# Nanobody interface changes against a DUF669 domain-containing protein

The target was a DUF669 domain-containing protein: MATVSLKEITESSGRPYLPNGTYTLRIVEAERKVSSKGNDMVAVVAEVVEPTEVNGPNGFVEVGGVQVRDYPLIPSRSLKEYHKIFDLPEEFELEDYDEIADGIKGKAFKAVLYTKSEARMDEITGDPMIDPISNQPLATYRYNVERRLEAAPDHDLG

Starting nanobody, numbered sequentially like the target: QVQLQESGGGLVQAGDSLRLSCTTSGSTYSINAYGWFRQAPGEEREFGASIDDDGYTHYADSVKGRFTISRDNAKNTVYLQMNSLKAEDTAVYYCAAKEYPTDDDEPGVLYWGQGTQVTVSS

Predicted starting complex, target first:
């Protein structure tokens, strides 16, 4: 069986590939946010708790602590999933949502993640970022939460 | 939601070095990238340097090799180290921060500091 090598593939530094699948995440930040269009949402920042290592395109990589971001609108099906898994109120006043969002910090849940590979752009200028050695575009990964499945017990990787 | 505070500007001689700082506060978890821009008198604001959350940097040709952007996440601070300063580097220097995009804000929202004056005498 032939060995395939990925050594020549340029990868994004500081951000690993996460295979599509189910992960345990822990919420490290959650706050109510209003978009530039005036729509209410929740900014959720979570980190991967389990698995701590995955087999990516360039071999095994450490993924414990990788941050995943999710921005469910208020209201939305995505937000309903959070409310279901954490047994949050089905009805609420919008002014109370800051407290509700604060209440989910530190909670863990199982999620289905989907990773998109994208060309790396300078976030400030919008210009493509080029690897000066290979003269090829650098790549990055955007992690998306497809599903929020169930609450999980809090646990610490270390 | 995000606030930026520049410091470190001033009057220096050509050939000197100067380090600018930009401290961020508020919802710093939402910030994807930082940048430094500058505006000389009578000119439009121009890009100088940028650094993203993964540590990747980008520089305008006019400052490449002389300026270095860096960040200290523990202090929520971004730096611009300016070496071999020239009279043409005289400008107001602005810190900028850009949020991660959301469904409603793509690209993400850009915030600006108030600016700090750098004057390089020949």
């Amino acid at each position: 069986m032939a060995t395939v090598s990925l050594k020549e593939i340029t990868e994004s530094s500081g951000r690993p590939y996460l295979p599509n699948g189910t992960y345990t995440l822990r919420i490290v930040e959650a706050e109510r946010k209003v978009s530039s269009k005036g729509n209410d949402m929740v900014a959720v920042v979570a980190e991967v708790v389990e698995p701590t290592e995955v087999n990516g395109p360039n071999g095994f990589v450490e993924v414990g602590g990788v941050q995943v971001r999710d921005y469910p609108l208020i209201p939305s099906r995505s937000l309903k999933e959070y409310h279901k898994i954490f047994d949050l109120p089905e009805e609420f006043e919008l002014e109370d949502y800051d407290e509700i969002a604060d209440g989910i910090k530190g909670k863990a849940f199982k999620a289905v993640l989907y990773t998109k590979s994208e060309a790396r752009m300078d976030e400030i200028t919008g210009d493509p970022m080029i690897d000066p050695i290979s003269n090829q575009p650098l790549a990055t990964y955007r992690y998306n939460v497809e599903r929020r499945l169930e609450a999980a017990p809090d646990h610490d990787l270390g | 939601q995000v606030q930026l505070q520049e410091s470190g500007g001033g009057l220096v001689q050509a050939g000197d070095s100067l380090r600018l700082s930009c401290t961020t506060s508020g919802s710093t978890y939402s910030i994807n990238a930082y940048g430094w821009f500058r505006q000389a008198p009578g000119e439009e604001r121009e890009f100088g340097a940028s650094i993203d959350d993964d540590g990747y940097t980008h520089y305008a040709d006019s400052v490449k090799g002389r300026f270095t952007i860096s960040r200290d996440n523990a202090k929520n601070t971004v730096y611009l180290q300016m070496n071999s300063l020239k009279a043409e580097d005289t400008a107001v220097y602005y810190c900028a921060a850009k949020e991660y995009p959301t469904d409603d804000d793509e690209p993400g929202v850009l915030y600006w500091g108030q600016g700090t004056q750098v004057t390089v005498s020949s």

All structures here, and all gains or losses in binding, were computational estimates rather than measurements.

## CDR3 and the neighboring loops

The first variant was K98L + D105E, both in the binder's CDR3. K98 had hydrogen-bonded to the backbone of target E123, and D105 to target S36. Once these were introduced, the nanobody became a far weaker predicted binder. No reliable pose emerged. Leucine cannot donate a side-chain hydrogen bond and glutamate may have overreached, but the effects were inseparable. The starting design remained the reference.

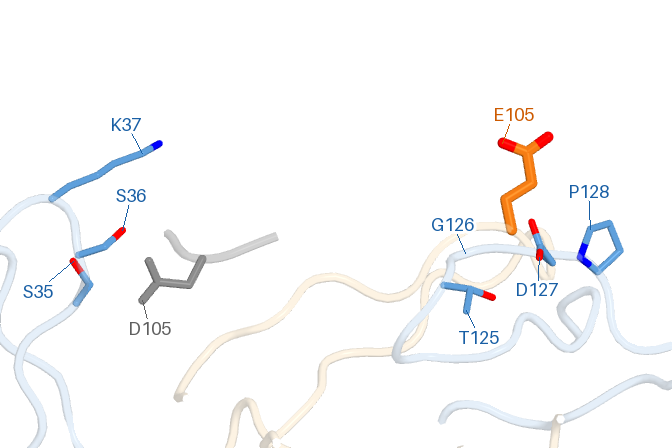
D105E laid onto the earlier pose near target S35, S36 and K37, with the old side chain gray, the new one orange and target residues blue. Throughout, dashed lines are the polar contacts of just the one model drawn; the text goes by what most predictions agree on, which may be fewer bonds.

Next came Y29I + H58K. In CDR1, Y29 had rested against target E29 and V45, and in CDR2, H58 had touched target D122 and D127. In the calculations, this pair strengthened binding and became the reference. I29 fitted against target E29, E31 and A43, while K58 traded a hydrogen bond to target D122 for a salt bridge with target D127. A compact hydrophobe on the strand surface and a positive charge beside aspartates were both plausible contributors.

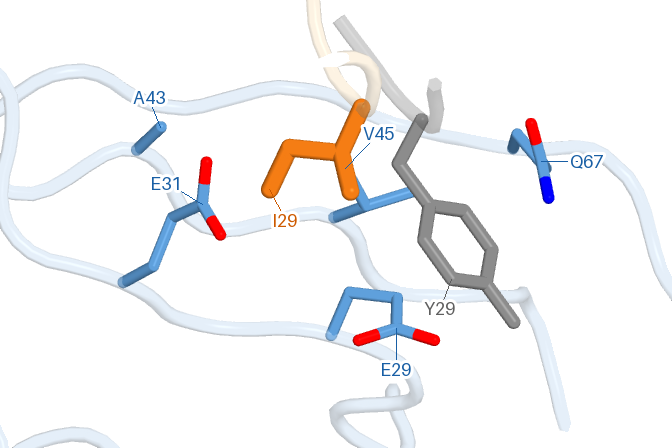
Y29I beside target E29, E31, A43 and V45.

T102P + V109P put two prolines into CDR3. T102 had lain against target M41 and Y71, while V109 only grazed target S36. This was a large predicted setback and was discarded. Both prolines kept those contacts, though hydrogen bonds elsewhere disappeared, including that from N32 to target E123. Proline restricts the backbone, so one or both may have strained the loop.

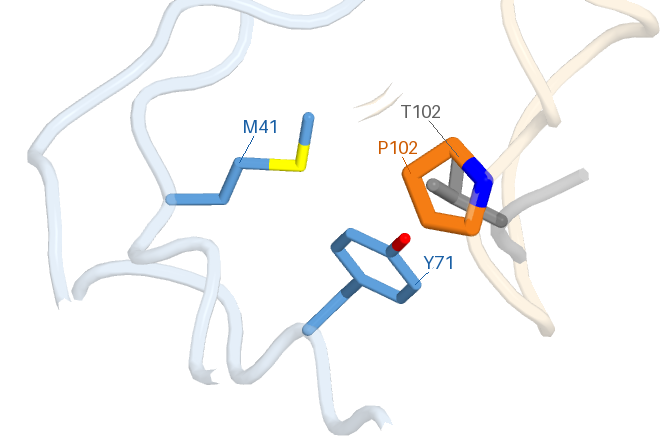
T102P beside target M41 and Y71.

In S50A + P101T, the CDR2 serine had hydrogen-bonded to target D122 and touched target I124, while the CDR3 proline had brushed target Y71 and R142. With both replaced, the modelled binder became much weaker, and the reference stood. A50 still touched target I124 but had no hydroxyl for the aspartate, and T101 made no lasting contact. The missing hydrogen bond or a looser loop could have been responsible.

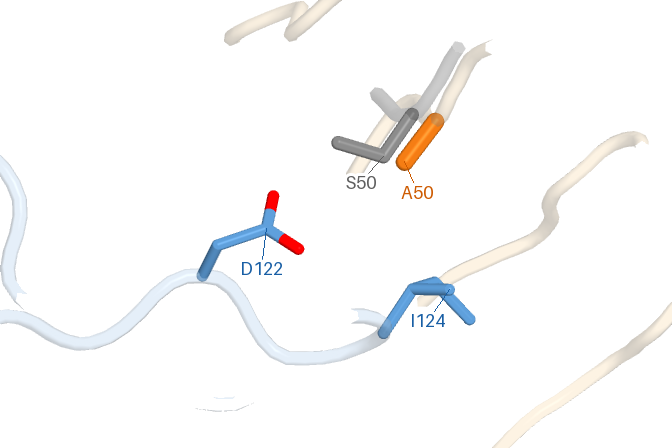
S50A next to target D122 and I124.

## The acidic stretch and middle of CDR3

D104Q + D105N exchanged two acids for amides. D104 had hydrogen-bonded to target S35 and N39 and lain against target K37, and D105 had bonded to target S36. The pair was predicted to weaken binding sharply and was dropped. Q104 only skimmed target K116, N105 had no stable partner, and E106 lost its salt bridge to target R142. Negative charge probably helped hold CDR3 against this serine- and lysine-rich target loop.

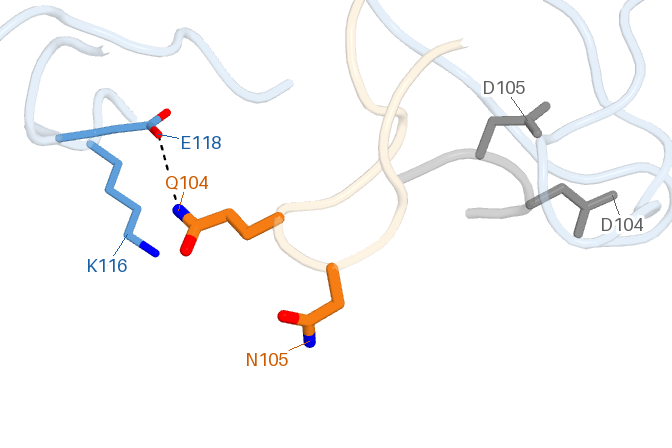
D104Q + D105N near target K116 and E118, with the old binder laid onto the new pose.

K58H + T102D replaced the lysine paired with target D127 and the threonine against target M41 and Y71. Introduced into the reference, it was a computed setback and was not kept. H58 touched target D122 but lost the salt bridge, while D102 retained its packing and gained a bridge to target K33. That gain apparently could not offset the lost charge pair, the cost of an acid beside greasy side chains, or both.

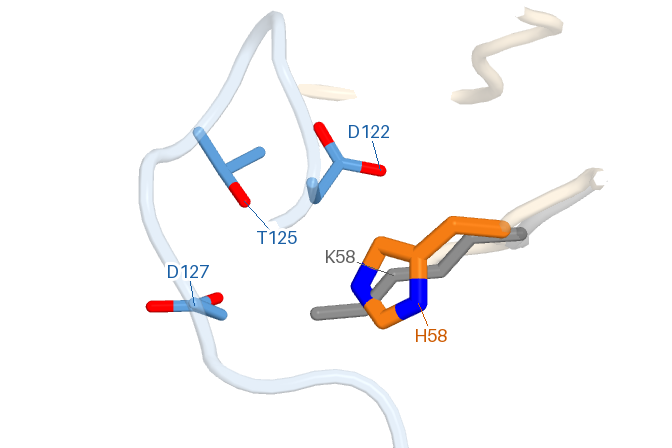
K58H among target D122, T125 and D127.

P101A + L110I altered two peripheral CDR3 residues: P101 had grazed target Y71 and R142, and L110 target I124. Once they were replaced, the nanobody became a weaker predicted binder, leaving the reference unchanged. Both new residues hardly reached the target, and the bridge from E106 to target R142 vanished. As with threonine at 101, losing proline's rigidity may have unsettled the loop.

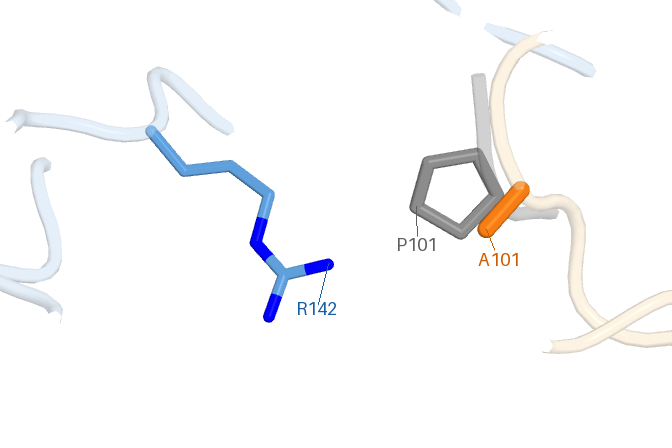
P101A near target R142.

## Around target E123 and I124

N32Q + E99D lengthened a CDR1 amide that had hydrogen-bonded to target E123 and shortened a CDR3 acid paired with target K33. The calculations predicted stronger binding, making this the reference. Q32 lost the hydrogen bond but stayed against target E123, and D99 kept its salt bridge. New bridges joined D53 to target R15 and K98 to target E123, so the benefit may have come indirectly, through better-aligned charges.

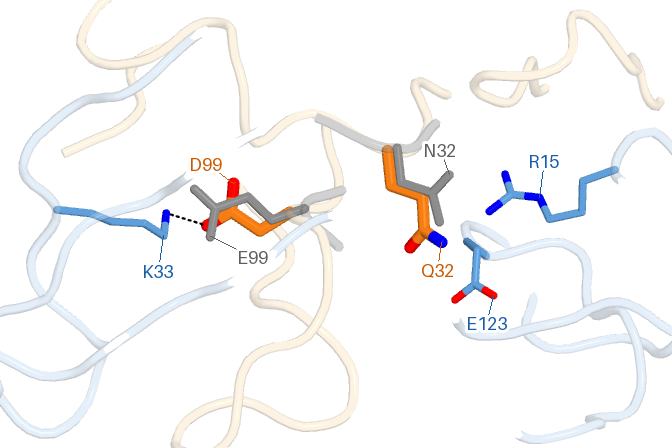
N32Q + E99D with target R15, K33 and E123.

S50K + K98Y replaced the serine contacting target D122 and I124 and the lysine holding target E123. This proved a severe predicted setback and was set aside. No dependable pose was found. Lysine may have been too long for position 50 despite the nearby acid, and tyrosine, like leucine earlier, removed the positive charge at 98.

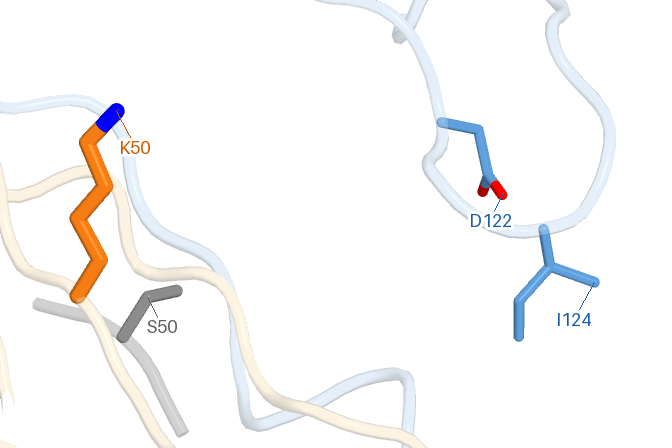
S50K beside target D122 and I124.

T102P + L110M revisited the threonine against target M41 and Y71, along with the leucine at the edge of target I124. With these in place, the modelled binder became tighter and took over as the reference. P102 kept the packing, the backbones of P101 and P102 hydrogen-bonded to target R142, and D104 formed a salt bridge with target K116. Flexible M110 settled against target I124. Proline was thus tolerated at 102, casting suspicion on V109P in the earlier pair, although the background had also changed.

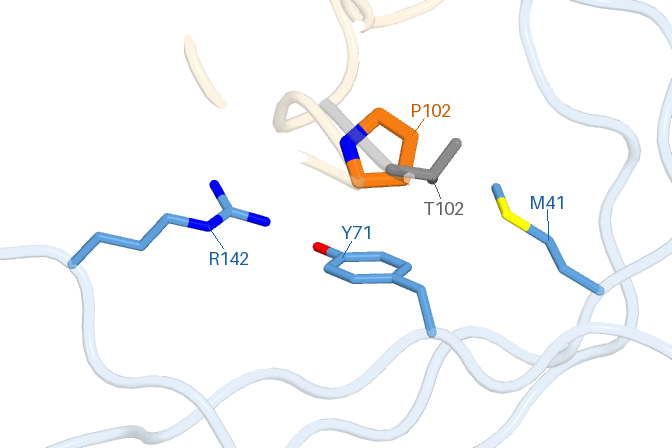
T102P with target M41, Y71 and R142.

A33G + P107D changed a CDR1 alanine resting on target I124 and a CDR3 proline whose backbone bonded to target S36. The pair was computed to weaken binding greatly and went no further. Without a trustworthy pose, the cause was uncertain, but glycine removed a methyl group from the hydrophobic contact, and both replacements probably loosened their loops.

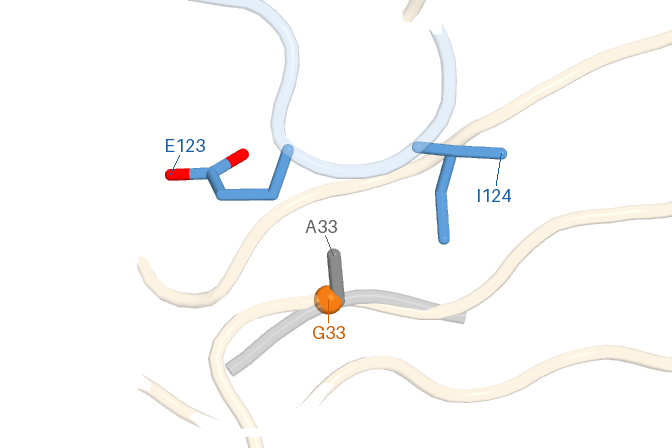
A33G next to target E123 and I124.

## The edges of the interface

D103T + G108L involved CDR3 residues that had only brushed target R142 and S36, respectively. In this binder, it was a major predicted setback, and the reference was retained. The complex could not be modelled convincingly, and such light contacts did not explain why. The loop may have needed glycine's backbone freedom or the aspartate's charge.

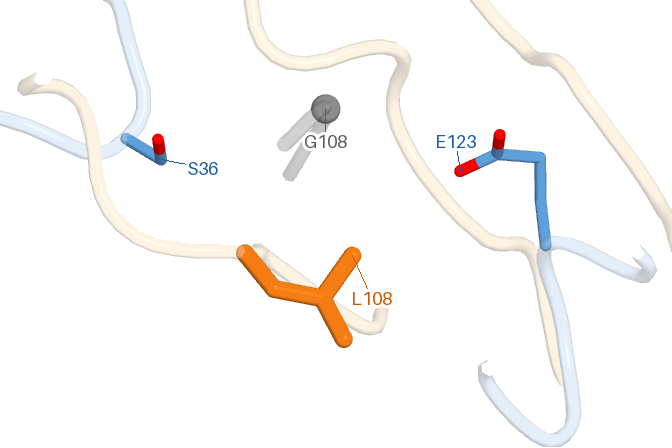
G108L laid onto the earlier pose near target S36 and E123.

In S30Q + D54S, the CDR1 serine had by then been hydrogen-bonded to target R69, and the CDR2 aspartate paired with target R120. Once both were replaced, the nanobody became a tighter predicted binder and the new reference. Q30 barely reached target R69, and S54 sat against target S13. The contacts did not explain the gain, since two polar interactions were lost. Target R120 still had binder D52 as a partner, perhaps making a second acid dispensable.

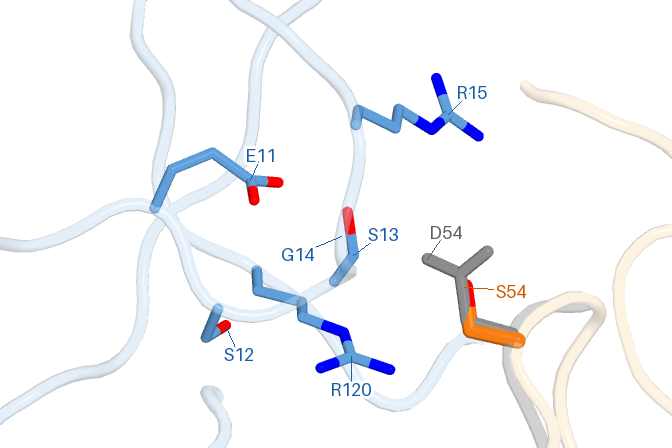
D54S near target S13, R15 and R120.

S54A + G108D replaced that serine against target S13 and the glycine grazing target S36. It was predicted to weaken binding substantially and was rejected. A54 made only glancing contacts, D108 none that persisted, and Y56 lost its packing on target R120. Both variants replacing G108 had now fared badly, suggesting a structural role for glycine, though neither isolated it.

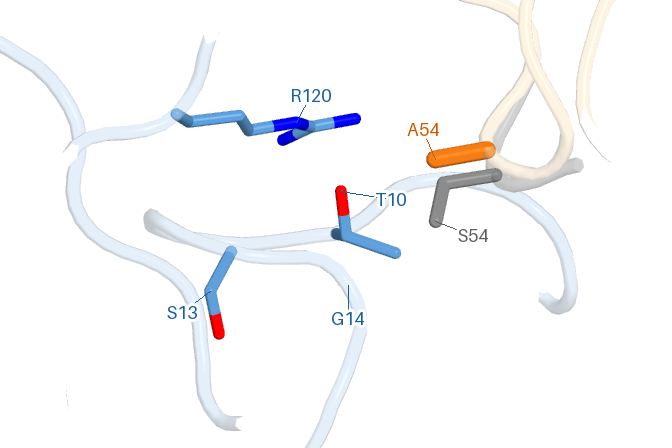
S54A near target T10, S13 and R120.

## CDR3 against target R69 and Y71

Y100R + P102M changed the tyrosine that packed against and hydrogen-bonded to target R69, plus the proline contacting target M41, Y71 and R142. This was a large computed setback and was not adopted. The binder took a different pose, with R100 contacting target Y71, Y143 and N144, and M102 scarcely touching target R142. Repulsion between arginines and the loss of proline's constraint may both have displaced it.

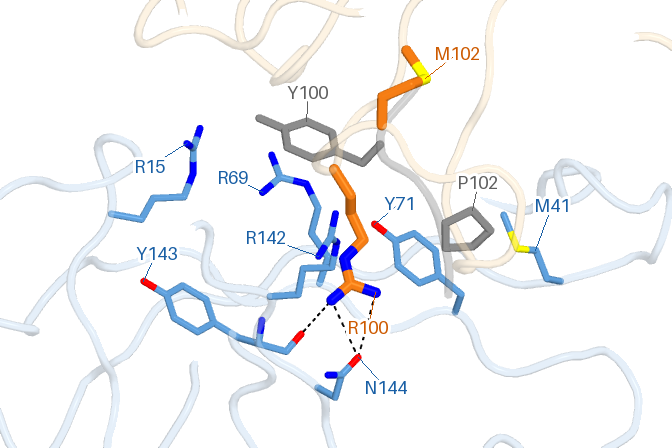
Y100R + P102M among target M41, R69, Y71, R142, Y143 and N144.

## What the target asks of a binder

The best design carried Y29I + S30Q + N32Q + D54S + H58K + E99D + T102P + L110M. It had a confidently modelled interface and far better predicted binding than the start.

Final sequence: QVQLQESGGGLVQAGDSLRLSCTTSGSTIQIQAYGWFRQAPGEEREFGASIDDSGYTKYADSVKGRFTISRDNAKNTVYLQMNSLKAEDTAVYYCAAKDYPPDDDEPGVMYWGQGTQVTVSS

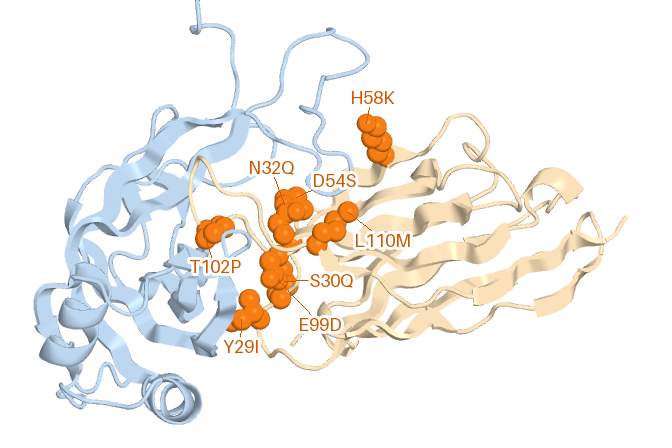
The final complex, with the target pale blue, the binder pale orange and side chains differing from the start as orange spheres.

The predictions favored a hydrophobic seat for target I124, built from binder A33, F37 and F47. Around it, the target's acids suited a small hydroxyl at binder position 50 (for D122) and lysines at 58 (for D127) and 98 (for E123). The target's basic residues suited binder acids at 52 (for R120), 53 (for R15), 99 (for K33) and 104 (for K116 and R142), while binder E106 held the target's S35–K37 loop.

The favored packing came from binder I29 on the target's strands, Y56 on target R120 and M129, Y100 on target R69, and P102 on target M41 and Y71.

The predictions argued against removing the binder's charge at 98, neutralizing 104 and 105 together, replacing S50, P101 or G108, or placing arginine at 100 or proline at 109. Because every replacement came paired with another, these cautions remained inferences, firmest where different variants agreed.